The starting design is a nanobody modelled against a glutaredoxin-like protein from Bilateria, with its CDR2 loop lying across a strand region and a neighbouring helix of the target.

The target sequence is: MSVLLHLSPRLRAIISSPRRVLGIAHASSSTALPVLTLYTKDPCSLCDQAKARLQPFQGQFHLQEVDITAPENAHWFELYRYEIPVFHFQDQFLCQNRIDTDLLKRALAQYAAQPNECQS

The starting nanobody is: EVQLQASGGGFVQPGGSLRLSCAASGYTASLRAIGWFRQAPGKEREFVSAISLGFLGDTYYADSVKGRFTISRDNSKNTVYLQMNSLRAEDTATYYCAPFRRDKPVYIAEDKDYWGQGTQVTVSS

A model of the two together, with the target as the first chain:
């Protein structure tokens, strides 16, 4: 095992750092609102703090909360029990431990910029 | 656990192109990123490129390959690609792919077998 698991600070920063967000969605409402999923439990003060930080973004997404302690969510409990709050955007990982509003702005902008035709 | 298989290396002339593949299998739910590394004989292993597997899909490049290499992924195949264009003699190396997991850092021992066989890229002329 070992030494390279302590990846250079530069490489670890690449994986862990949020990127600068350009342009938040003024987006056309031609698409359905994206889903932001919060993996949480009750009680969770960090989760409550994260939700409070979402207030400026109201109306830009549908918030879906998943209680990781519910019996049907055992796999989320195993995966996220030490990491909540965890956020997924459109069912894909976004950030954990807190809401990263710069990442959220980028995700909203990227979602709004999707072409009507995915490719061409 | 997660298994990564690097492939697509070969012999190519300077200025040519190759596309490497890193196929992921096993338990992939905890993967946060996949990275490419390379090692030339007598040199330290160095970072080449990485791609985040989350919604944003951020990509990262070492300065030495920026503009020539493009990393991408195909979610339907659990595969990450490294398109290498404008290849130069200094790109000659064994290329390895490695996981970055959310619940465990990549374990990169001094043990060379940890990285697997890798895939050889030889740019010659």
């Amino acid at each position: 095992m070992s030494v390279l698991l302590h990846l250079s600070p530069r490489l670890r920063a690449i994986i862990s750092s949020p990127r600068r967000v350009l342009g938040i969605a003024h987006a056309s409402s031609s698409t359905a609102l994206p889903v932001l999923t919060l993996y949480t439990k009750d009680p969770c003060s960090l989760c409550d703090q994260a939700k409070a930080r979402l207030q400026p973004f109201q109306g830009q997404f549908h918030l879906q909360e998943v209680d990781i302690t519910a019996p049907e969510n055992a796999h989320w409990f195993e995966l996220y029990r030490y990491e909540i709050p965890v956020f997924h955007f459109q069912d894909q990982f976004l950030c954990q431990n807190r809401i990263d509003t710069d990442l959220l702005k980028r995700a909203l902008a990227q979602y709004a910029a999707q072409p009507n035709e995915c490719q061409s | 656990e997660v298994q990564l298989q690097a492939s697509g290396g070969g012999f190519v002339q300077p200025g040519g192109s190759l596309r490497l593949s890193c196929a992921a299998s096993g338990y992939t739910a905890s993967l946060r990123a996949i990275g490419w590394f390379r090692q030339a004989p007598g040199k330290e292993r160095e970072f080449v490129s990485a791609i985040s597997l989350g919604f944003l899909g951020d990509t990262y490049y070492a300065d030495s390959v920026k503009g020539r290499f493009t990393i991408s992924r195909d979610n339907s195949k659990n595969t990450v690609y490294l398109q290498m264009n404008s290849l130069r003699a200094e790109d000659t190396a064994t290329y390895y792919c490695a996981p970055f997991r959310r619940d465990k850092p990549v374990y990169i021992a001094e043990d060379k077998d940890y990285w697997g066989q890798g895939t050889q890229v030889t740019v010659s002329s």

Residues are numbered sequentially along each chain, without an antibody scheme. The binder's Phe55 rests against target Phe89, Gln90, Gln92, Ala107 and Gln110, and its backbone hydrogen-bonds to Gln110 and the backbone of Phe93. Beside it, binder Leu56 covers Leu103, Arg106 and Ala107 on the target helix, while binder Asp58 forms a salt bridge with that arginine. Further out, binder Arg32 meets target Phe93, binder Arg102 reaches target Leu79 and Tyr80, and several framework and CDR3 residues touch the target's N-terminal stretch. All structures and effects here come from comparing computed models, and none is measured.

The first mutant is Phe55Tyr, and its predicted affinity is higher. Tyrosine keeps the same packing partners and both backbone hydrogen bonds. The nanobody shifts, giving up contacts with target Ile14 and Ile15 and the bond from binder Arg102 to the target's Leu79 backbone. A hydroxyl may suit this glutamine-rich site, but the contacts do not explain the gain. This becomes the parent sequence, the one on which further swaps are made.

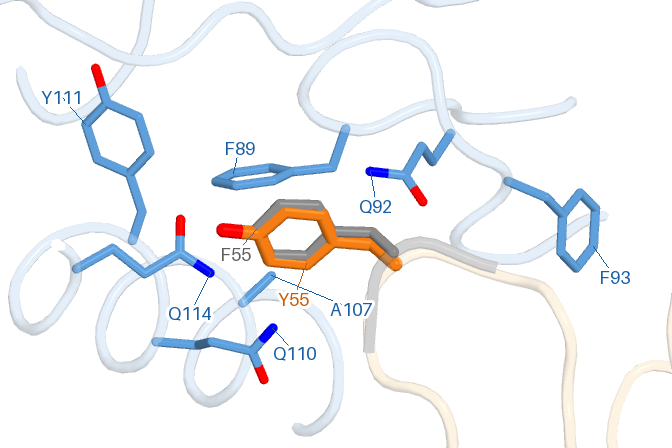
Phe55Tyr, with the old side chain gray, the new one orange, and target residues including Phe89, Gln92 and Gln110 blue. Each close-up shows one of several predicted models, with close polar atoms joined by dashes; the text follows the consensus of the predictions, so the two can differ.

Lys104Gly, in CDR3, leaves predicted affinity about the same. Neither residue holds a lasting contact with the target, so the side chain seems to matter little in this pose. A shift brings binder Ala29 against target Leu79, but the parent sequence keeps its lysine.

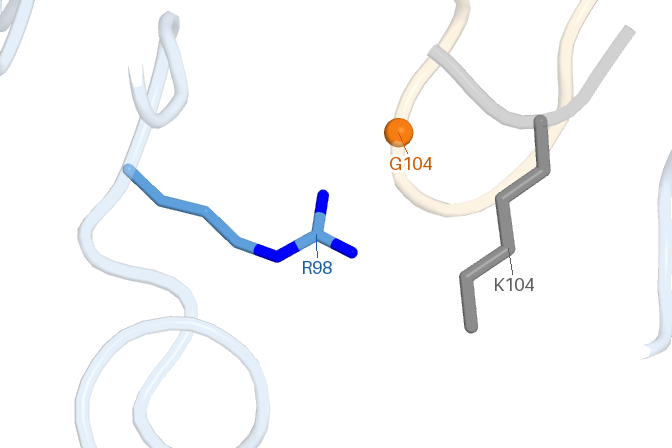
Lys104Gly, shown with target Arg98.

Tyr27Asn/Asp58Glu is strongly disfavored by the calculation. In the parent sequence, Tyr27 of CDR1 lies against target His75 and Leu79 and hydrogen-bonds to the histidine, while Asp58 pairs with target Arg106. The mutant cannot be placed reliably. Asparagine removes an aromatic surface, and glutamate holds the charge one carbon further out, so either could be responsible.

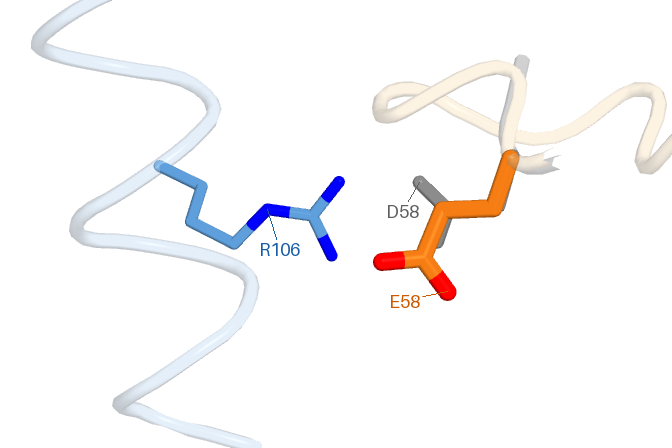
Asp58Glu, shown with target Arg106.

For Tyr27Ile/Ala29Leu/Tyr55Asn/Asp103Val, the predicted effect is strongly negative. Binder Ala29 and Asp103 only graze the target beforehand, whereas both tyrosines make substantial contacts. Losing those rings, especially the one between target Phe89 and Ala107, is a plausible cause. With four swaps and no dependable model of the complex, that remains an inference.

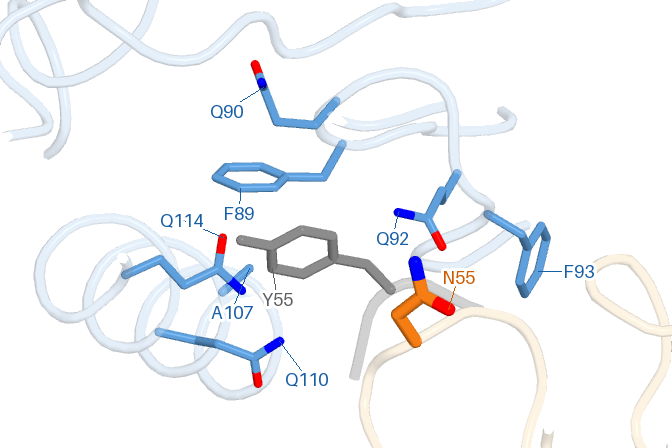
Tyr55Asn among target residues including Phe89, Gln92, Phe93 and Ala107.

With Ala29Leu/Leu56Val, predicted affinity is much lower. Valine still reaches Leu103, Arg106 and Ala107 on the target helix but loses Leu94 on the strand. Binder Leu29 finds no stable partner, and the pose moves, bringing Tyr55 against target Tyr111. Valine may be too small for this patch, although the two swaps are not tested separately.

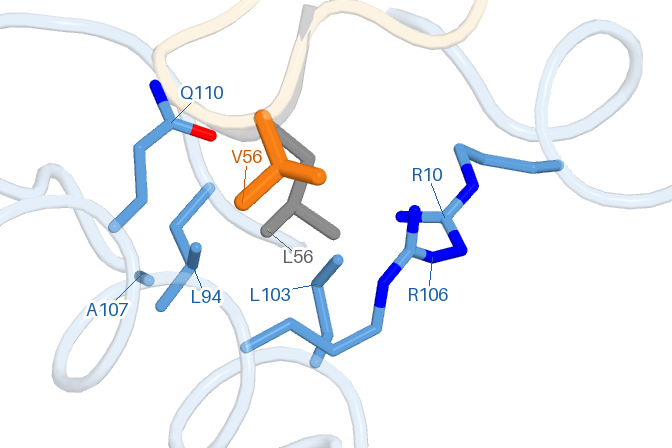
Leu56Val with target residues including Leu94, Leu103, Arg106 and Ala107.

Tyr55Trp is computed to be highly unfavorable. Where tyrosine fits between the target's strand region and helix, tryptophan leaves the nanobody without a convincing pose. This single swap points directly at position 55: the double ring is probably too bulky to fit while the backbone stays paired with target Phe93.

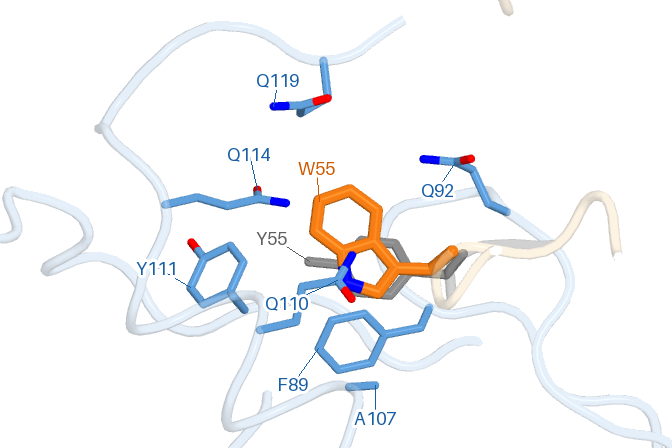
Tyr55Trp with target residues including Phe89, Ala107, Gln110 and Tyr111.

Ser30Arg/Asp111Asn is favored by the calculation. Ser30 in CDR1 only brushes target Leu79, but arginine lies along it and hydrogen-bonds to the backbones of target Glu78 and Leu79. Arginine suits such a site, since its long stem can cover a leucine while its tip donates bonds to carbonyl oxygens. Binder position 111 makes no persistent contact either way, so Arg30 is the likelier contributor, though it is not isolated. The pose adjusts, binder Ala29 also settles on Leu79, and both swaps enter the parent sequence.

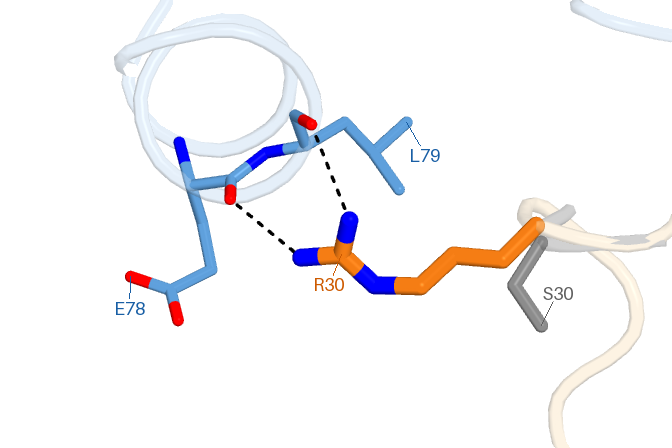
Ser30Arg, shown with target Glu78 and Leu79.

Tyr27Phe/Gly54Ile/Leu56Phe/Asp103Tyr has a strongly negative predicted effect. In the parent sequence, these four positions respectively touch target Leu79, skim Gln92 and Phe93, bridge Leu94 and the helix, and rest on Phe93. Three of the swaps add considerable bulk around the same strand. Crowding is therefore a reasonable guess, but there is no trustworthy pose in which to check it.

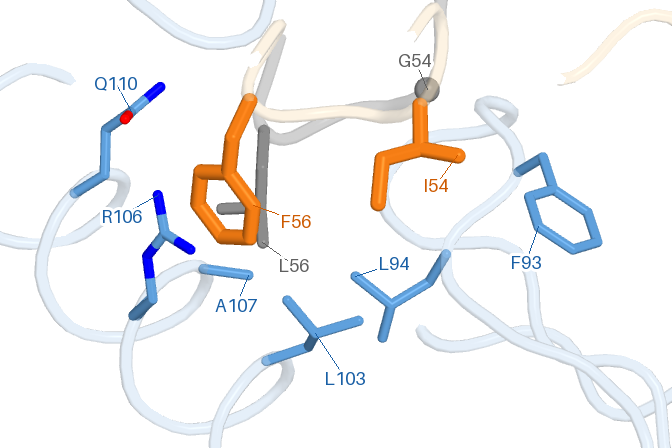
Leu56Phe/Gly54Ile with target residues including Phe93, Leu94, Leu103 and Arg106.

Predicted affinity is lower for Ile108Arg. By now this CDR3 position has no stable contact with the target, and arginine adds none. The nanobody shifts, however, and its Arg30 loses the hydrogen bond to the target's Leu79 backbone. The cost seems indirect, perhaps because a charge in place of a hydrophobic side chain alters how CDR3 sits.

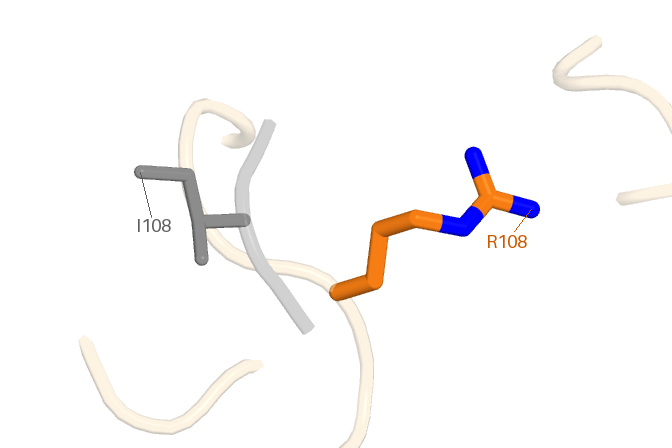
Ile108Arg, with no target residue close enough to be drawn.

The calculation strongly disfavors Tyr27Arg/Ile51Leu/Leu53Asn/Gly57Ala. The nanobody adopts a different pose, and position 27 loses its contact with target Leu79. Binder position 53 trades a faint touch on target Gln92 for one on Phe93, while positions 51 and 57 remain without partners. The missing ring or a reshaped CDR2 could each account for the result.

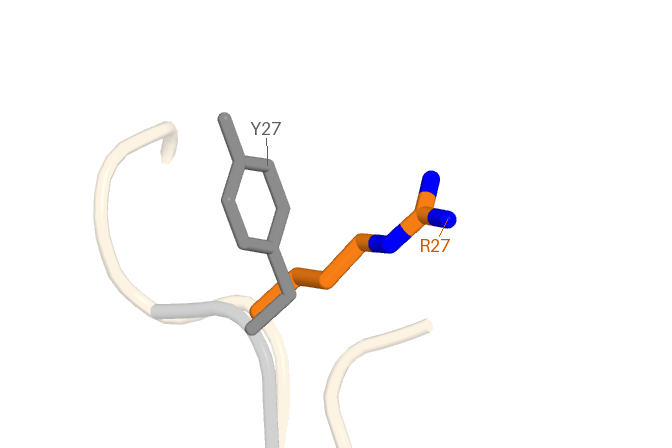
Tyr27Arg, with no target residue near enough to appear.

Arg32Leu/Tyr55Phe/Asp58Lys/Thr59Ile is computed to be very unfavorable. No reliable complex emerges, so we can only reason from the parent sequence. There, Arg32 leans on target Phe93 and hydrogen-bonds to Gln96, a bond that a leucine side chain cannot make. Lysine at 58 would put a positive charge opposite target Arg106, and phenylalanine at 55 undoes an earlier gain. Binder Thr59 has no regular contact to lose.

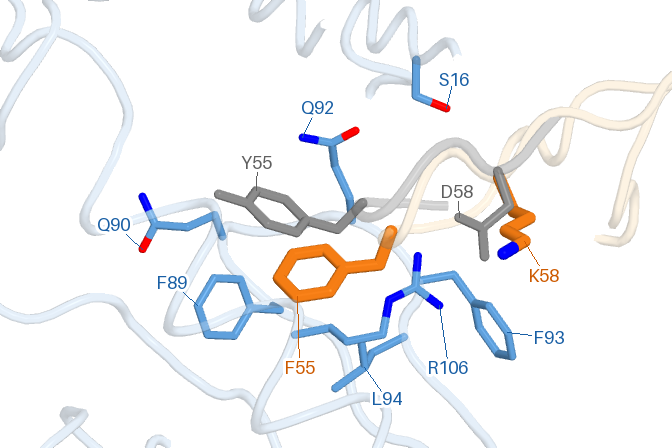
Tyr55Phe/Asp58Lys with target residues including Phe89, Gln92, Phe93 and Arg106.

Tyr55Met/Asp58Asn gives a much lower predicted affinity. Methionine replaces the flat ring beside target Phe89 with a flexible chain, and asparagine keeps aspartate's shape but lacks the charge that pairs with target Arg106. The mutant's placement is uncertain, and the loss cannot be divided between the two swaps.

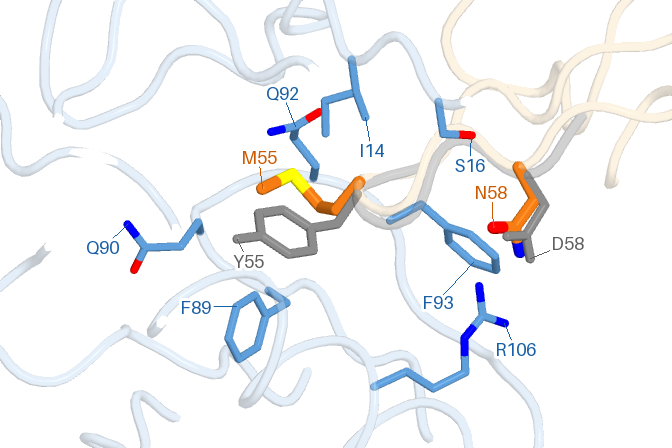
Tyr55Met/Asp58Asn with target residues including Phe89, Gln90, Phe93 and Arg106.

For Ala29Leu/Leu56Ile/Gly57Ala/Val106Pro, the predicted effect is positive. Ile56 keeps target Leu103, Arg106 and Ala107 and exchanges Leu94 for Gln110. Binder Ala57 just reaches target Arg106, Leu29 lightly touches target His75 and Leu79, and Pro106 has no firm contact. As the pose shifts, binder Lys104 gains a salt bridge with target Asp100. Alanine and proline may also stiffen their loops, but no single swap can take the credit, and all four join the parent sequence.

Compare this with Ala29Leu/Leu56Val, which also carries Leu29 and also loses target Leu94. Neither feature is necessarily harmful, then, and the difference may lie in isoleucine's extra carbon or in the other swaps now present.

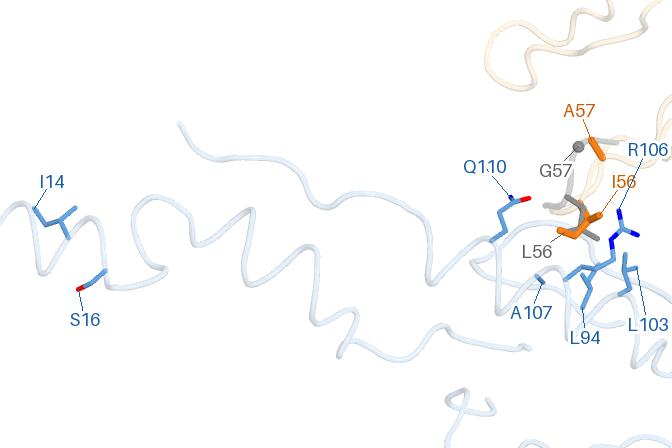
Leu56Ile/Gly57Ala with target residues including Leu103, Arg106, Ala107 and Gln110.

Gly54Ser/Lys104Arg is computed to be favorable. Where glycine hardly meets target Phe93, serine nestles against Phe93 and Leu94 and hydrogen-bonds to the Leu94 backbone. Binder Arg104 gives up the salt bridge with target Asp100 and only skims Gln96 and Asn97. Meanwhile, target Gln96 gains packing from binder Arg32, a hydrogen bond from the backbone of binder Arg101, and a bond to its own backbone from binder Asp103. These additions appear to outweigh both the lost salt bridge and Tyr55's lost contacts with target Gln110 and Gln114. The two swaps pass into the parent sequence together.

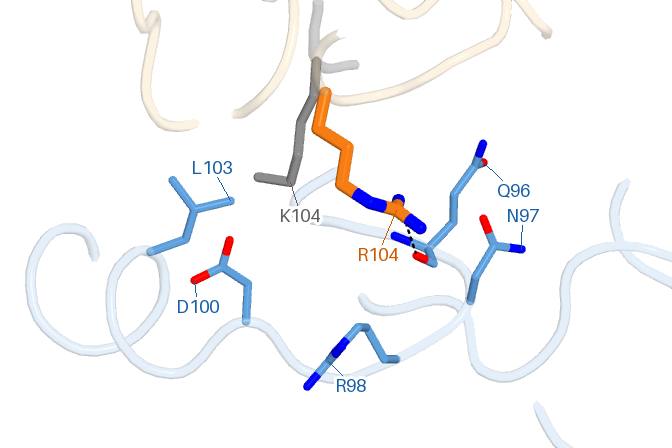
Lys104Arg with target residues including Gln96, Asn97 and Asp100.

With Ser54Thr, predicted affinity is much lower. Threonine still touches target Phe93 but loses both the packing and the hydrogen bond at Leu94. The nanobody moves, and although Tyr55 regains target Gln110, binder Arg32 and Arg101 let go of target Gln96. Since the hydroxyl is retained, the added methyl group probably prevents a close approach to the strand. Serine stays.

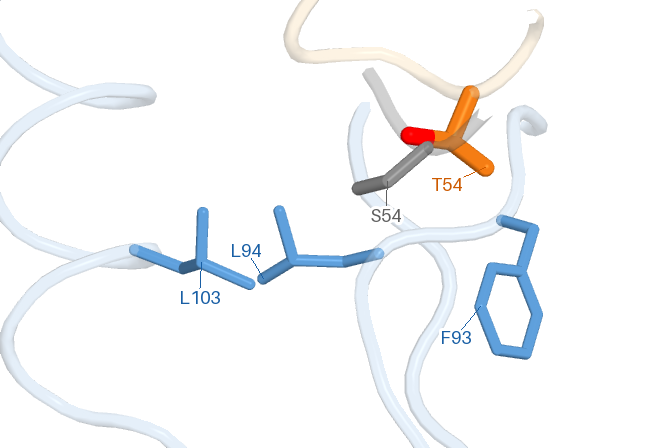
Ser54Thr, shown with target Phe93, Leu94 and Leu103.

The best design overall therefore carries Ala29Leu/Ser30Arg/Gly54Ser/Phe55Tyr/Leu56Ile/Gly57Ala/Lys104Arg/Val106Pro/Asp111Asn. Its predicted affinity is far higher than that of the starting design, and its interface is modelled with confidence.

Its sequence is: EVQLQASGGGFVQPGGSLRLSCAASGYTLRLRAIGWFRQAPGKEREFVSAISLSYIADTYYADSVKGRFTISRDNSKNTVYLQMNSLRAEDTATYYCAPFRRDRPPYIAENKDYWGQGTQVTVSS

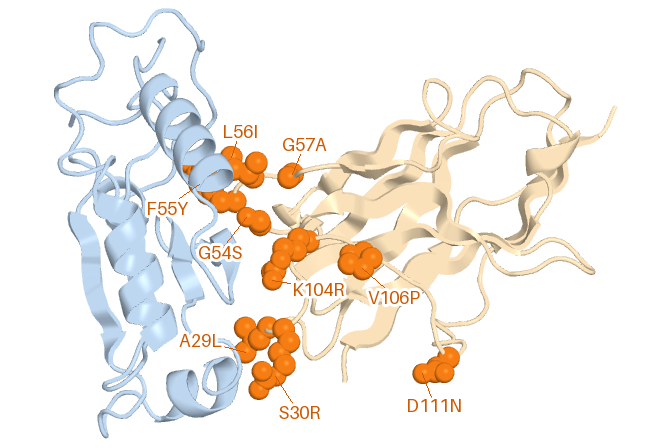
The whole final complex, with the target pale blue, the binder pale orange, and side chains that differ from the start as orange spheres.

So what does this target want from a binder? The predictions favor a closely fitted CDR2. That means a small serine at 54 bonding to the target's Leu94 backbone, and a tyrosine at 55 lying among target Phe89, Gln92 and Ala107, with its backbone paired to Phe93. It also means isoleucine or leucine at 56 against the target helix, and aspartate at 58 facing target Arg106, though these two positions are only ever varied alongside others. Around this core, the models favor an arginine at binder position 30 reaching the backbone of target Glu78 and Leu79, with binder Leu29 alongside, and binder Arg32, Arg101 and Asp103 gathered on target Gln96.

The clearest things to avoid are extra bulk in the core, as with threonine at 54 or tryptophan at 55, and, less severely, arginine at binder position 108. Mutants that remove the ring at 55, put valine or phenylalanine at 56, or replace binder Tyr27 or Asp58 are also disfavored, always in combination. Above all, the predictions favor side chains sized to let the binder hydrogen-bond to the target's backbone.